# Fitting a nanobody to the XisI protein

A lone phenylalanine is the only aromatic residue in this site on the XisI protein from Bacteroidota. Around it lie aliphatic, polar and charged side chains, many of them acidic.

Target sequence: MDRKIKKYQKILTDFLVAESISKDLGTIELQVITDFKNNHFQLVETGWFEKRFIYQVVFHFDIKPNGRVWILVNNTDTLVAEELIKKGIPATDIVLGFHPAHARQYTGFAVA

Starting nanobody: EVQLVESGGGLVQAGGSLRLSCVASGITVEKGTLAWYRQPPGNERDWVATIYGSLLLYADSVKGRFTVSRDNAKNTLYLQMNSLEPEDTATYYCWDNDSMIWGQGTLVTVSS

Computed backbone of the complex, before any changes:
Amino acid sequence: MDRKIKKYQKILTDFLVAESISKDLGTIELQVITDFKNNHFQLVETGWFEKRFIYQVVFHFDIKPNGRVWILVNNTDTLVAEELIKKGIPATDIVLGFHPAHARQYTGFAVA
Amino acid sequence: EVQLVESGGGLVQAGGSLRLSCVASGITVEKGTLAWYRQPPGNERDWVATIYGSLLLYADSVKGRFTVSRDNAKNTLYLQMNSLEPEDTATYYCWDNDSMIWGQGTLVTVSS
Repeated sequence: MDRKIKKYQKILTDFLVAESISKDLGTIELQVITDFKNNHFQLVETGWFEKRFIYQVVFHFDIKPNGRVWILVNNTDTLVAEELIKKGIPATDIVLGFHPAHARQYTGFAVA
Repeated sequence: EVQLVESGGGLVQAGGSLRLSCVASGITVEKGTLAWYRQPPGNERDWVATIYGSLLLYADSVKGRFTVSRDNAKNTLYLQMNSLEPEDTATYYCWDNDSMIWGQGTLVTVSS
């Protein structure tokens, strides 16, 4: 369990870091925010754009004690679950957390 | 030569929906930096949404109601507009950040 959780921590962190450095939109910063103790991993957009202050969570992942990765936020057009599968997190360890529990059984991913 | 051609505007009742299209040539929309702007009658052109890479930004006034997406096979950017309000009445423009080219615009009129 601990080795699996550490593996997933690295996969999620590396994914978020790669996303944070691939684009530049002037005064918008992409911040990788991680909590390895409580297993929360975020990418956040912050900054001034078009005379507005932007603060938006782009991705939020949560590794539960059972070793499954919950996708809580995906504000992109990327199929992030498929990207995580390519990077080594099997579909049986991925939960689409933004779906209510009764809908998850139809996704091909874990229900909890 | 870069060209952007918007379509899909029209007259719609408040609470209704429209999908705008922006067909691009001379650039690819995949992984591009593109945006939607709108110009209400008698007012300045105002930012609506940006897609850069896979990342999405929305103005607060449209967040939760408007969605940007792409069809890479058709080289087309979309703006799905739901829960339309009369204040959404404007000419909507597609913008390519790299070429600094505007489309000609498509008029959206939302009646009360």

Residues are numbered sequentially along each chain, not by an antibody scheme. Every structure and every effect on binding here is computed, not measured.

The starting design, our first running best, meets the target mainly through CDR2 and nearby framework residues.

## T50I

The binder's Thr50, in CDR2, rests against the target's Leu25. Suppose T50I were present. Would the nanobody become a poorer binder?

No, it is predicted to be a better one, and this mutant becomes the running best. Ile50 keeps Leu25 and also reaches the target's Phe49, while the binder's Trp47 and Leu56 gain backbone hydrogen bonds to the target's Arg52 and Asn75, respectively. A fully nonpolar side chain probably suits these two hydrophobic neighbours better than a hydroxyl does.

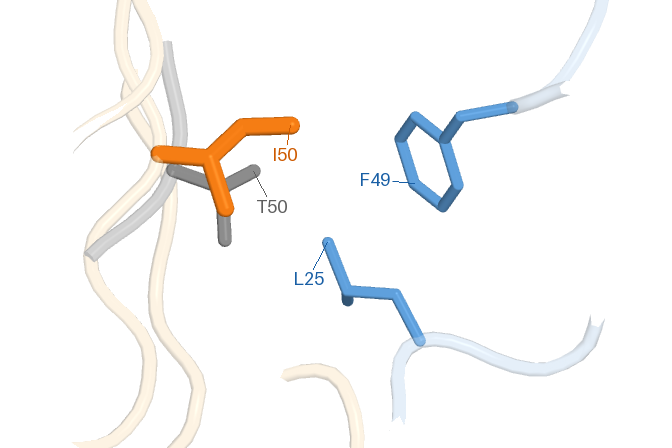
T50I beside the target's Leu25 and Phe49, with the old side chain gray, the new one orange and target residues blue. In every panel, a dashed line is a polar contact in that particular model; the text counts only contacts that most of the models share.

## L55W

The binder's Leu55, in CDR2, lies on the target's strand residues Leu30 and Val58. Will the target be bound less tightly after L55W?

No, about equally tightly by prediction, so the running best keeps leucine. Trp55 retains both partners, adds the target's Leu43, Glu45 and Thr76, and hydrogen-bonds to its Glu19. The cost of fitting a large ring among polar groups may offset the extra contact.

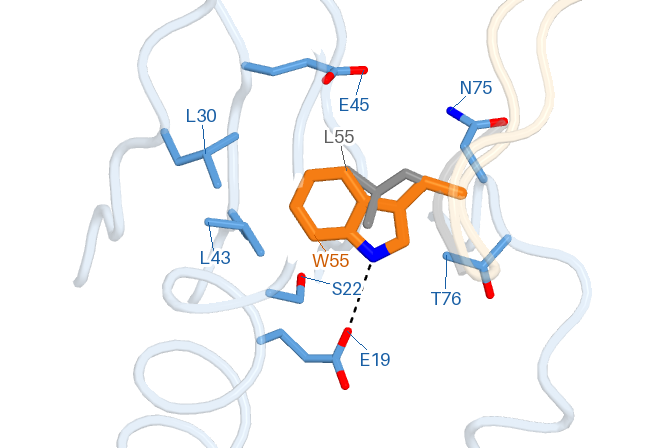
L55W among target residues including Glu19, Leu30, Leu43, Glu45 and Thr76.

## I50L

The binder's Ile50 spans the target's Leu25 and Phe49. Does I50L improve binding, or is it a liability?

It's a predicted liability, and isoleucine stays. Leu50 touches Phe49 but lets go of Leu25, and the binder's Trp47 loses its backbone hydrogen bond to the target's Arg52 and its contact with Ile54. Since leucine and isoleucine are isomers, shape seems to matter here as well as hydrophobicity.

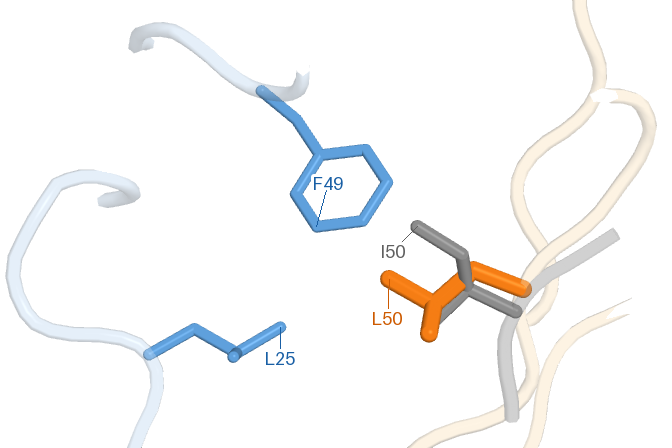
I50L with the target's Leu25 and Phe49.

## Y52Q

The binder's Tyr52, in CDR2, leans on the target's Lys23 and Leu25 and hydrogen-bonds to its Glu45. With Y52Q in place, would this be a poorer binder?

No, the prediction is for a better one, and the running best is now T50I+Y52Q. Gln52 gives up Lys23 but keeps Leu25 and the bond to Glu45. In CDR3, Trp95 now meets the target's Leu25 and Phe49, and Asn97 hydrogen-bonds to the backbone of the target's Asp24. The slimmer side chain may let CDR3 settle closer while preserving the polar link.

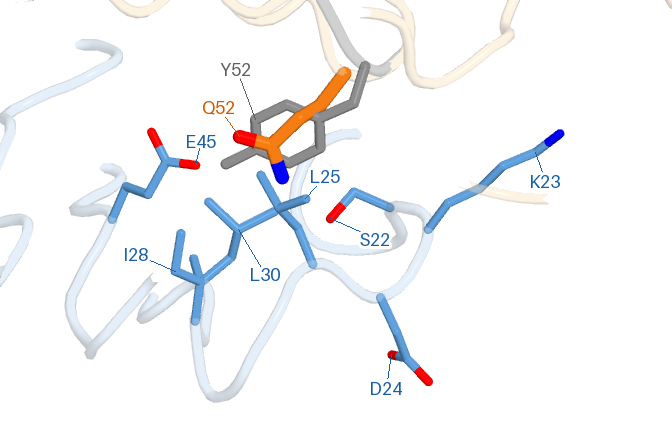
Y52Q near target residues including Lys23, Asp24, Leu25 and Glu45.

## S54I

In the running best, Ser54 of CDR2 pairs its backbone with that of the target's Asp77. Will the target be held less tightly after S54I?

Yes, far less tightly in the prediction, so serine remains. Ile54 keeps the backbone bond and presses on the target's Glu19, Thr76 and Thr78, but the binder's Trp95 and Asn97 lose their new contacts. Nonpolar bulk in this polar corner may shift the nanobody enough to lift CDR3.

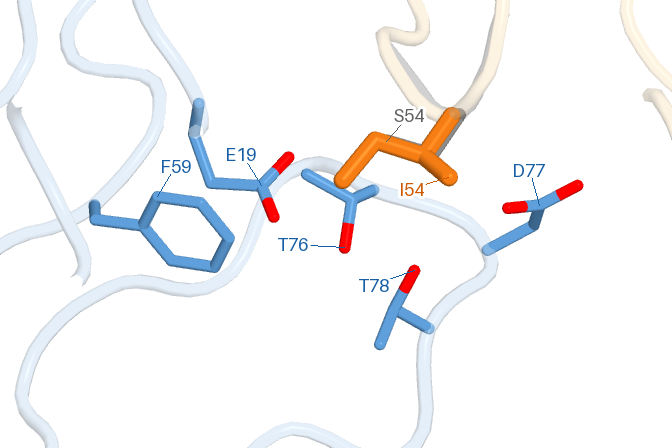
S54I with the target's Glu19, Phe59, Thr76, Asp77 and Thr78.

## Q52I

The binder's Gln52 touches the target's Leu25 and hydrogen-bonds to its Glu45. Is Q52I a help to binding or a liability?

It's a large predicted liability, and glutamine is kept. The mutant cannot be placed reliably on the target, so there are no new contacts to read. Tyrosine and glutamine can both donate a hydrogen bond to Glu45, whereas isoleucine cannot and may leave that carboxylate covered but without a partner.

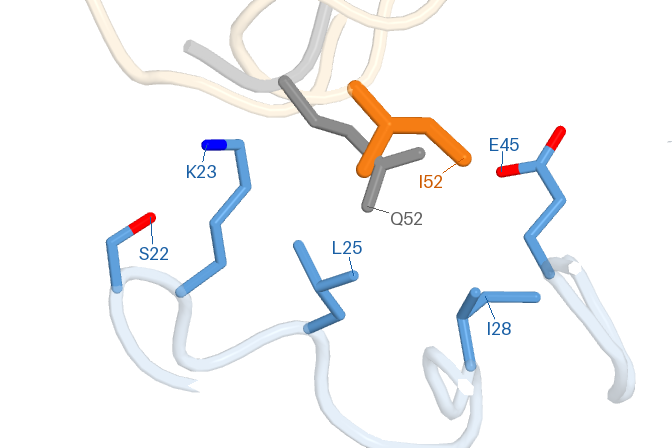
Q52I near target residues including Lys23, Leu25 and Glu45.

## S54R

The binder's Ser54 holds the target's Asp77 through the backbone alone. Suppose it carried S54R. Would binding be poorer?

Yes, modelled binding is poorer, and the running best is unchanged. Arg54 keeps the backbone bond, forms salt bridges with the target's Glu19 and Glu83, touches Thr76 and hydrogen-bonds to Thr78. These attractive contacts don't explain the loss. Like isoleucine, arginine may simply be too large here.

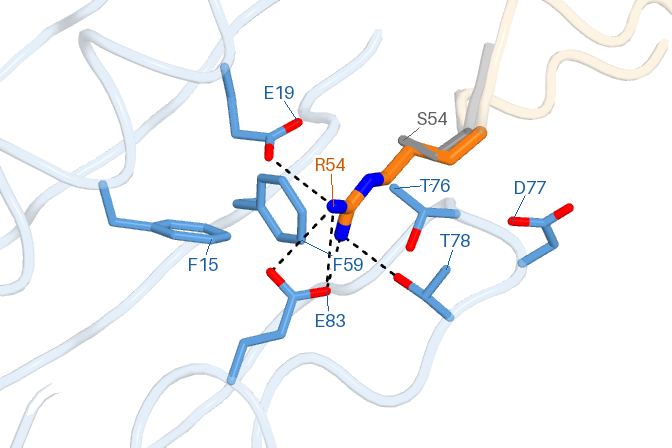
S54R among target residues including Glu19, Thr76, Asp77, Thr78 and Glu83.

## L57W

The binder's Leu57, in CDR2, sits against Ile54 on a target strand. Will the grip be looser after L57W?

Yes, it is expected to be much looser, and the change is dropped. No dependable arrangement of the complex emerges. The indole ring plausibly needs more room than this spot offers.

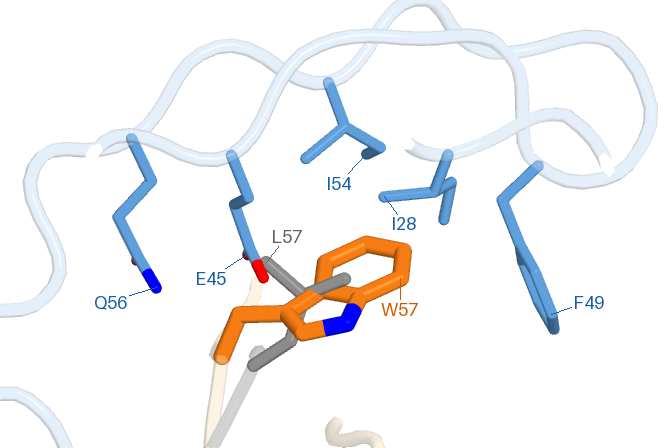
L57W with the target's Ile28, Glu45, Phe49, Ile54 and Gln56.

## I50T

The binder's Ile50 still contacts the target's Leu25 and Phe49. I50T restores the starting residue, now alongside Gln52. Does it improve binding or harm it?

It harms predicted binding greatly, so Ile50 stays. The mutant has no well-defined position on the target, although the starting design has one with the same threonine. This suggests that the benefit of Gln52 depends on having isoleucine nearby.

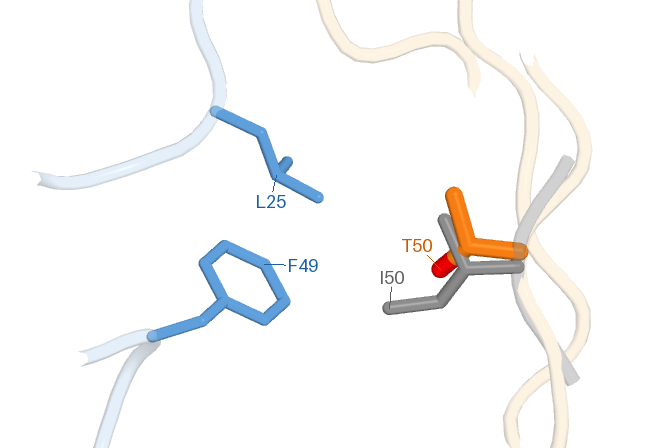
I50T laid onto the earlier design's pose, with the target's Leu25 and Phe49.

## S54D

The binder's Ser54 lies backbone to backbone with the target's Asp77. If S54D were present, would the nanobody be a poorer binder?

Yes, a far poorer one by prediction, and serine is retained. How this mutant would dock is uncertain, but its negative charge would probably be repelled by the target's Glu19 and Asp77. With nonpolar, positive and negative replacements all behind serine, the position appears to favor something small and neutral.

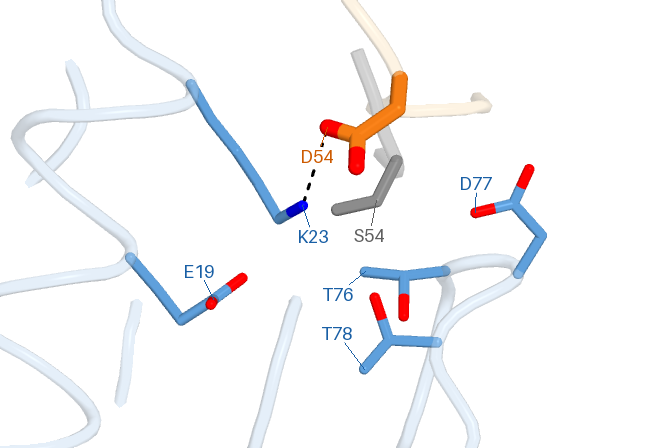
S54D with the target's Glu19, Lys23, Thr76, Asp77 and Thr78.

## D98Q

The binder's Asp98, in CDR3, forms a salt bridge with Lys23 on a target loop. Will the target be bound less tightly after D98Q?

Yes, computed binding is far weaker, and aspartate stays. The prediction settles on no trustworthy complex. Glutamine is polar but uncharged, so losing the salt bridge is a likely cause.

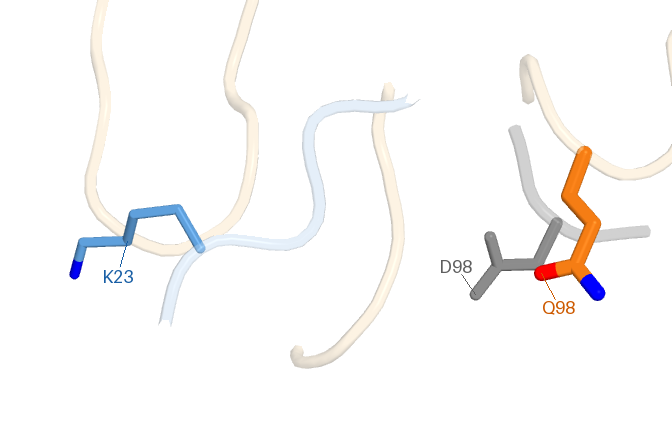
D98Q beside the target's Lys23.

## T28S

The binder's Thr28, in CDR1, has no lasting contact with the target. Does T28S improve binding, or is it a liability?

Neither; it's predicted to be about neutral, and the running best stands. Ser28 is no more engaged than threonine, as one would expect of a mild change away from the interface.

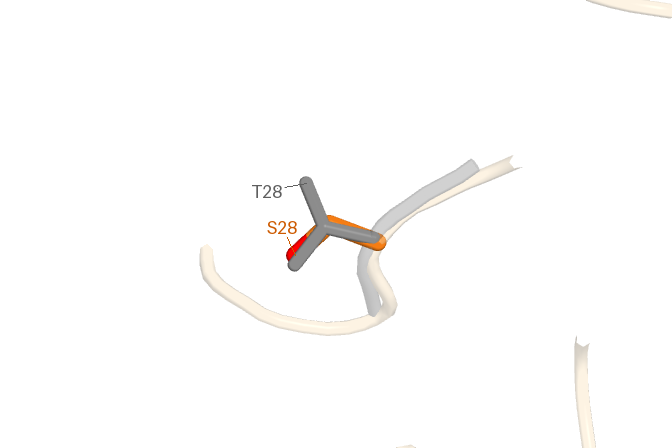
T28S, with no target residue close enough to be drawn.

## K31D

In the running best, Lys31 of CDR1 also lacks a consistent partner on the target. Suppose K31D were present. Would binding suffer?

Yes, it is predicted to suffer greatly, so lysine remains. Asp31 only grazes the target's Lys23, while the binder's Ile50 loses the target's Leu25, and its Trp95 loses both Leu25 and Phe49. Local contacts don't account for this. Reversing a charge near a largely acidic site may disturb the interface from a distance.

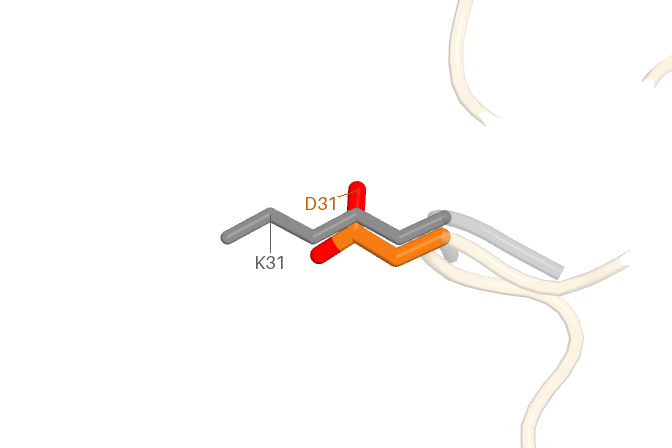
K31D, with no target residue near enough to be shown.

## L56S

The binder's Leu56, in CDR2, makes backbone hydrogen bonds to the target's Gln56 and Asn75 and lies along its loop from Asn75 to Asp77. Will the target be held more loosely after L56S?

Yes, far more loosely in the prediction, and leucine is kept. No clear binding mode is found. Serine could make the same backbone bonds, so the leucine side chain probably matters by covering the loop and steadying those bonds.

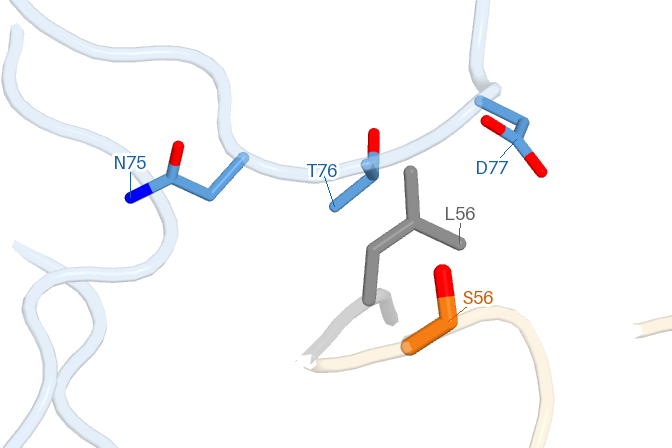
L56S with the target's Asn75, Thr76 and Asp77.

## D98P

The binder's Asp98 is paired with the target's Lys23. Is D98P an improvement or a liability?

It's a liability for predicted binding and is not carried forward. Pro98 finds no stable partner, and the binder's Asn97 loses its hydrogen bond to the target's Asp24 backbone. As with glutamine, the missing charge is the likely problem, though the contacts don't show why proline costs less.

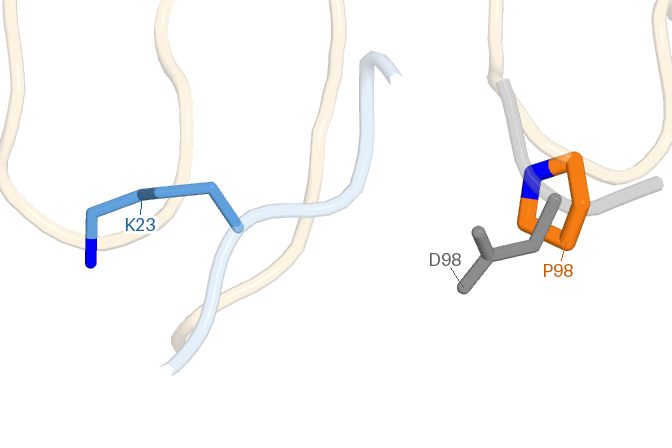
D98P beside the target's Lys23.

## L55S

The binder's Leu55 nestles among the target's Leu30, Val58 and Thr76. With L55S present, would this become a poorer binder?

Yes, it is expected to be a much poorer one, and leucine stays. The mutant's placement on the target is unresolved. Tryptophan is tolerated here and serine is not, which suggests that the patch needs a sizeable hydrophobic side chain.

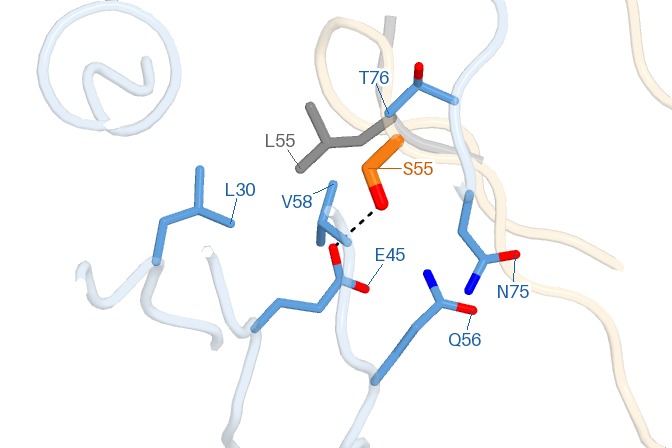
L55S among target residues including Leu30, Val58 and Thr76.

## What this target wants from a binder

The best design overall is T50I+Y52Q, predicted to bind far better than the start and modelled with a well-defined interface.

Final sequence: EVQLVESGGGLVQAGGSLRLSCVASGITVEKGTLAWYRQPPGNERDWVAIIQGSLLLYADSVKGRFTVSRDNAKNTLYLQMNSLEPEDTATYYCWDNDSMIWGQGTLVTVSS

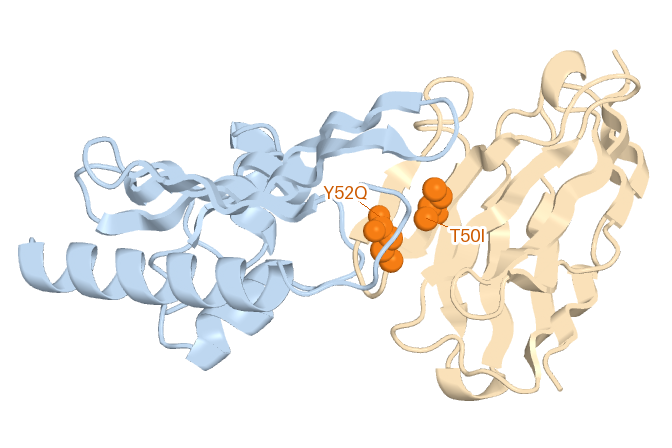
The whole final complex, with the target pale blue, the binder pale orange and the side chains of T50I+Y52Q as orange spheres.

The predictions favor hydrophobic cover for the target's Leu25 and Phe49, supplied by the binder's Ile50 with Trp47 and Trp95. At binder position 50, isoleucine does better than leucine or threonine. Alongside it, position 52 is best served by a slim hydrogen-bond donor facing the target's Glu45.

Further along CDR2, they favor a small, neutral serine at 54 and leucines at 55, 56 and 57, with backbone bonds to the target's Asn75 and Asp77. They also favor keeping the binder's Lys31, and its Asp98 opposite the target's Lys23. Framework salt bridges to the target's Lys51, Arg52 and Asp77 appear in the model but are untested.

The changes to avoid, by these predictions, are bulk or charge at binder position 54, serine at 55 or 56, tryptophan at 57, a nonpolar residue at 52, an acid at 31 and loss of the acid at 98. Extra contacts alone are a poor guide, since neither Trp55 nor Arg54 turns them into better predicted binding.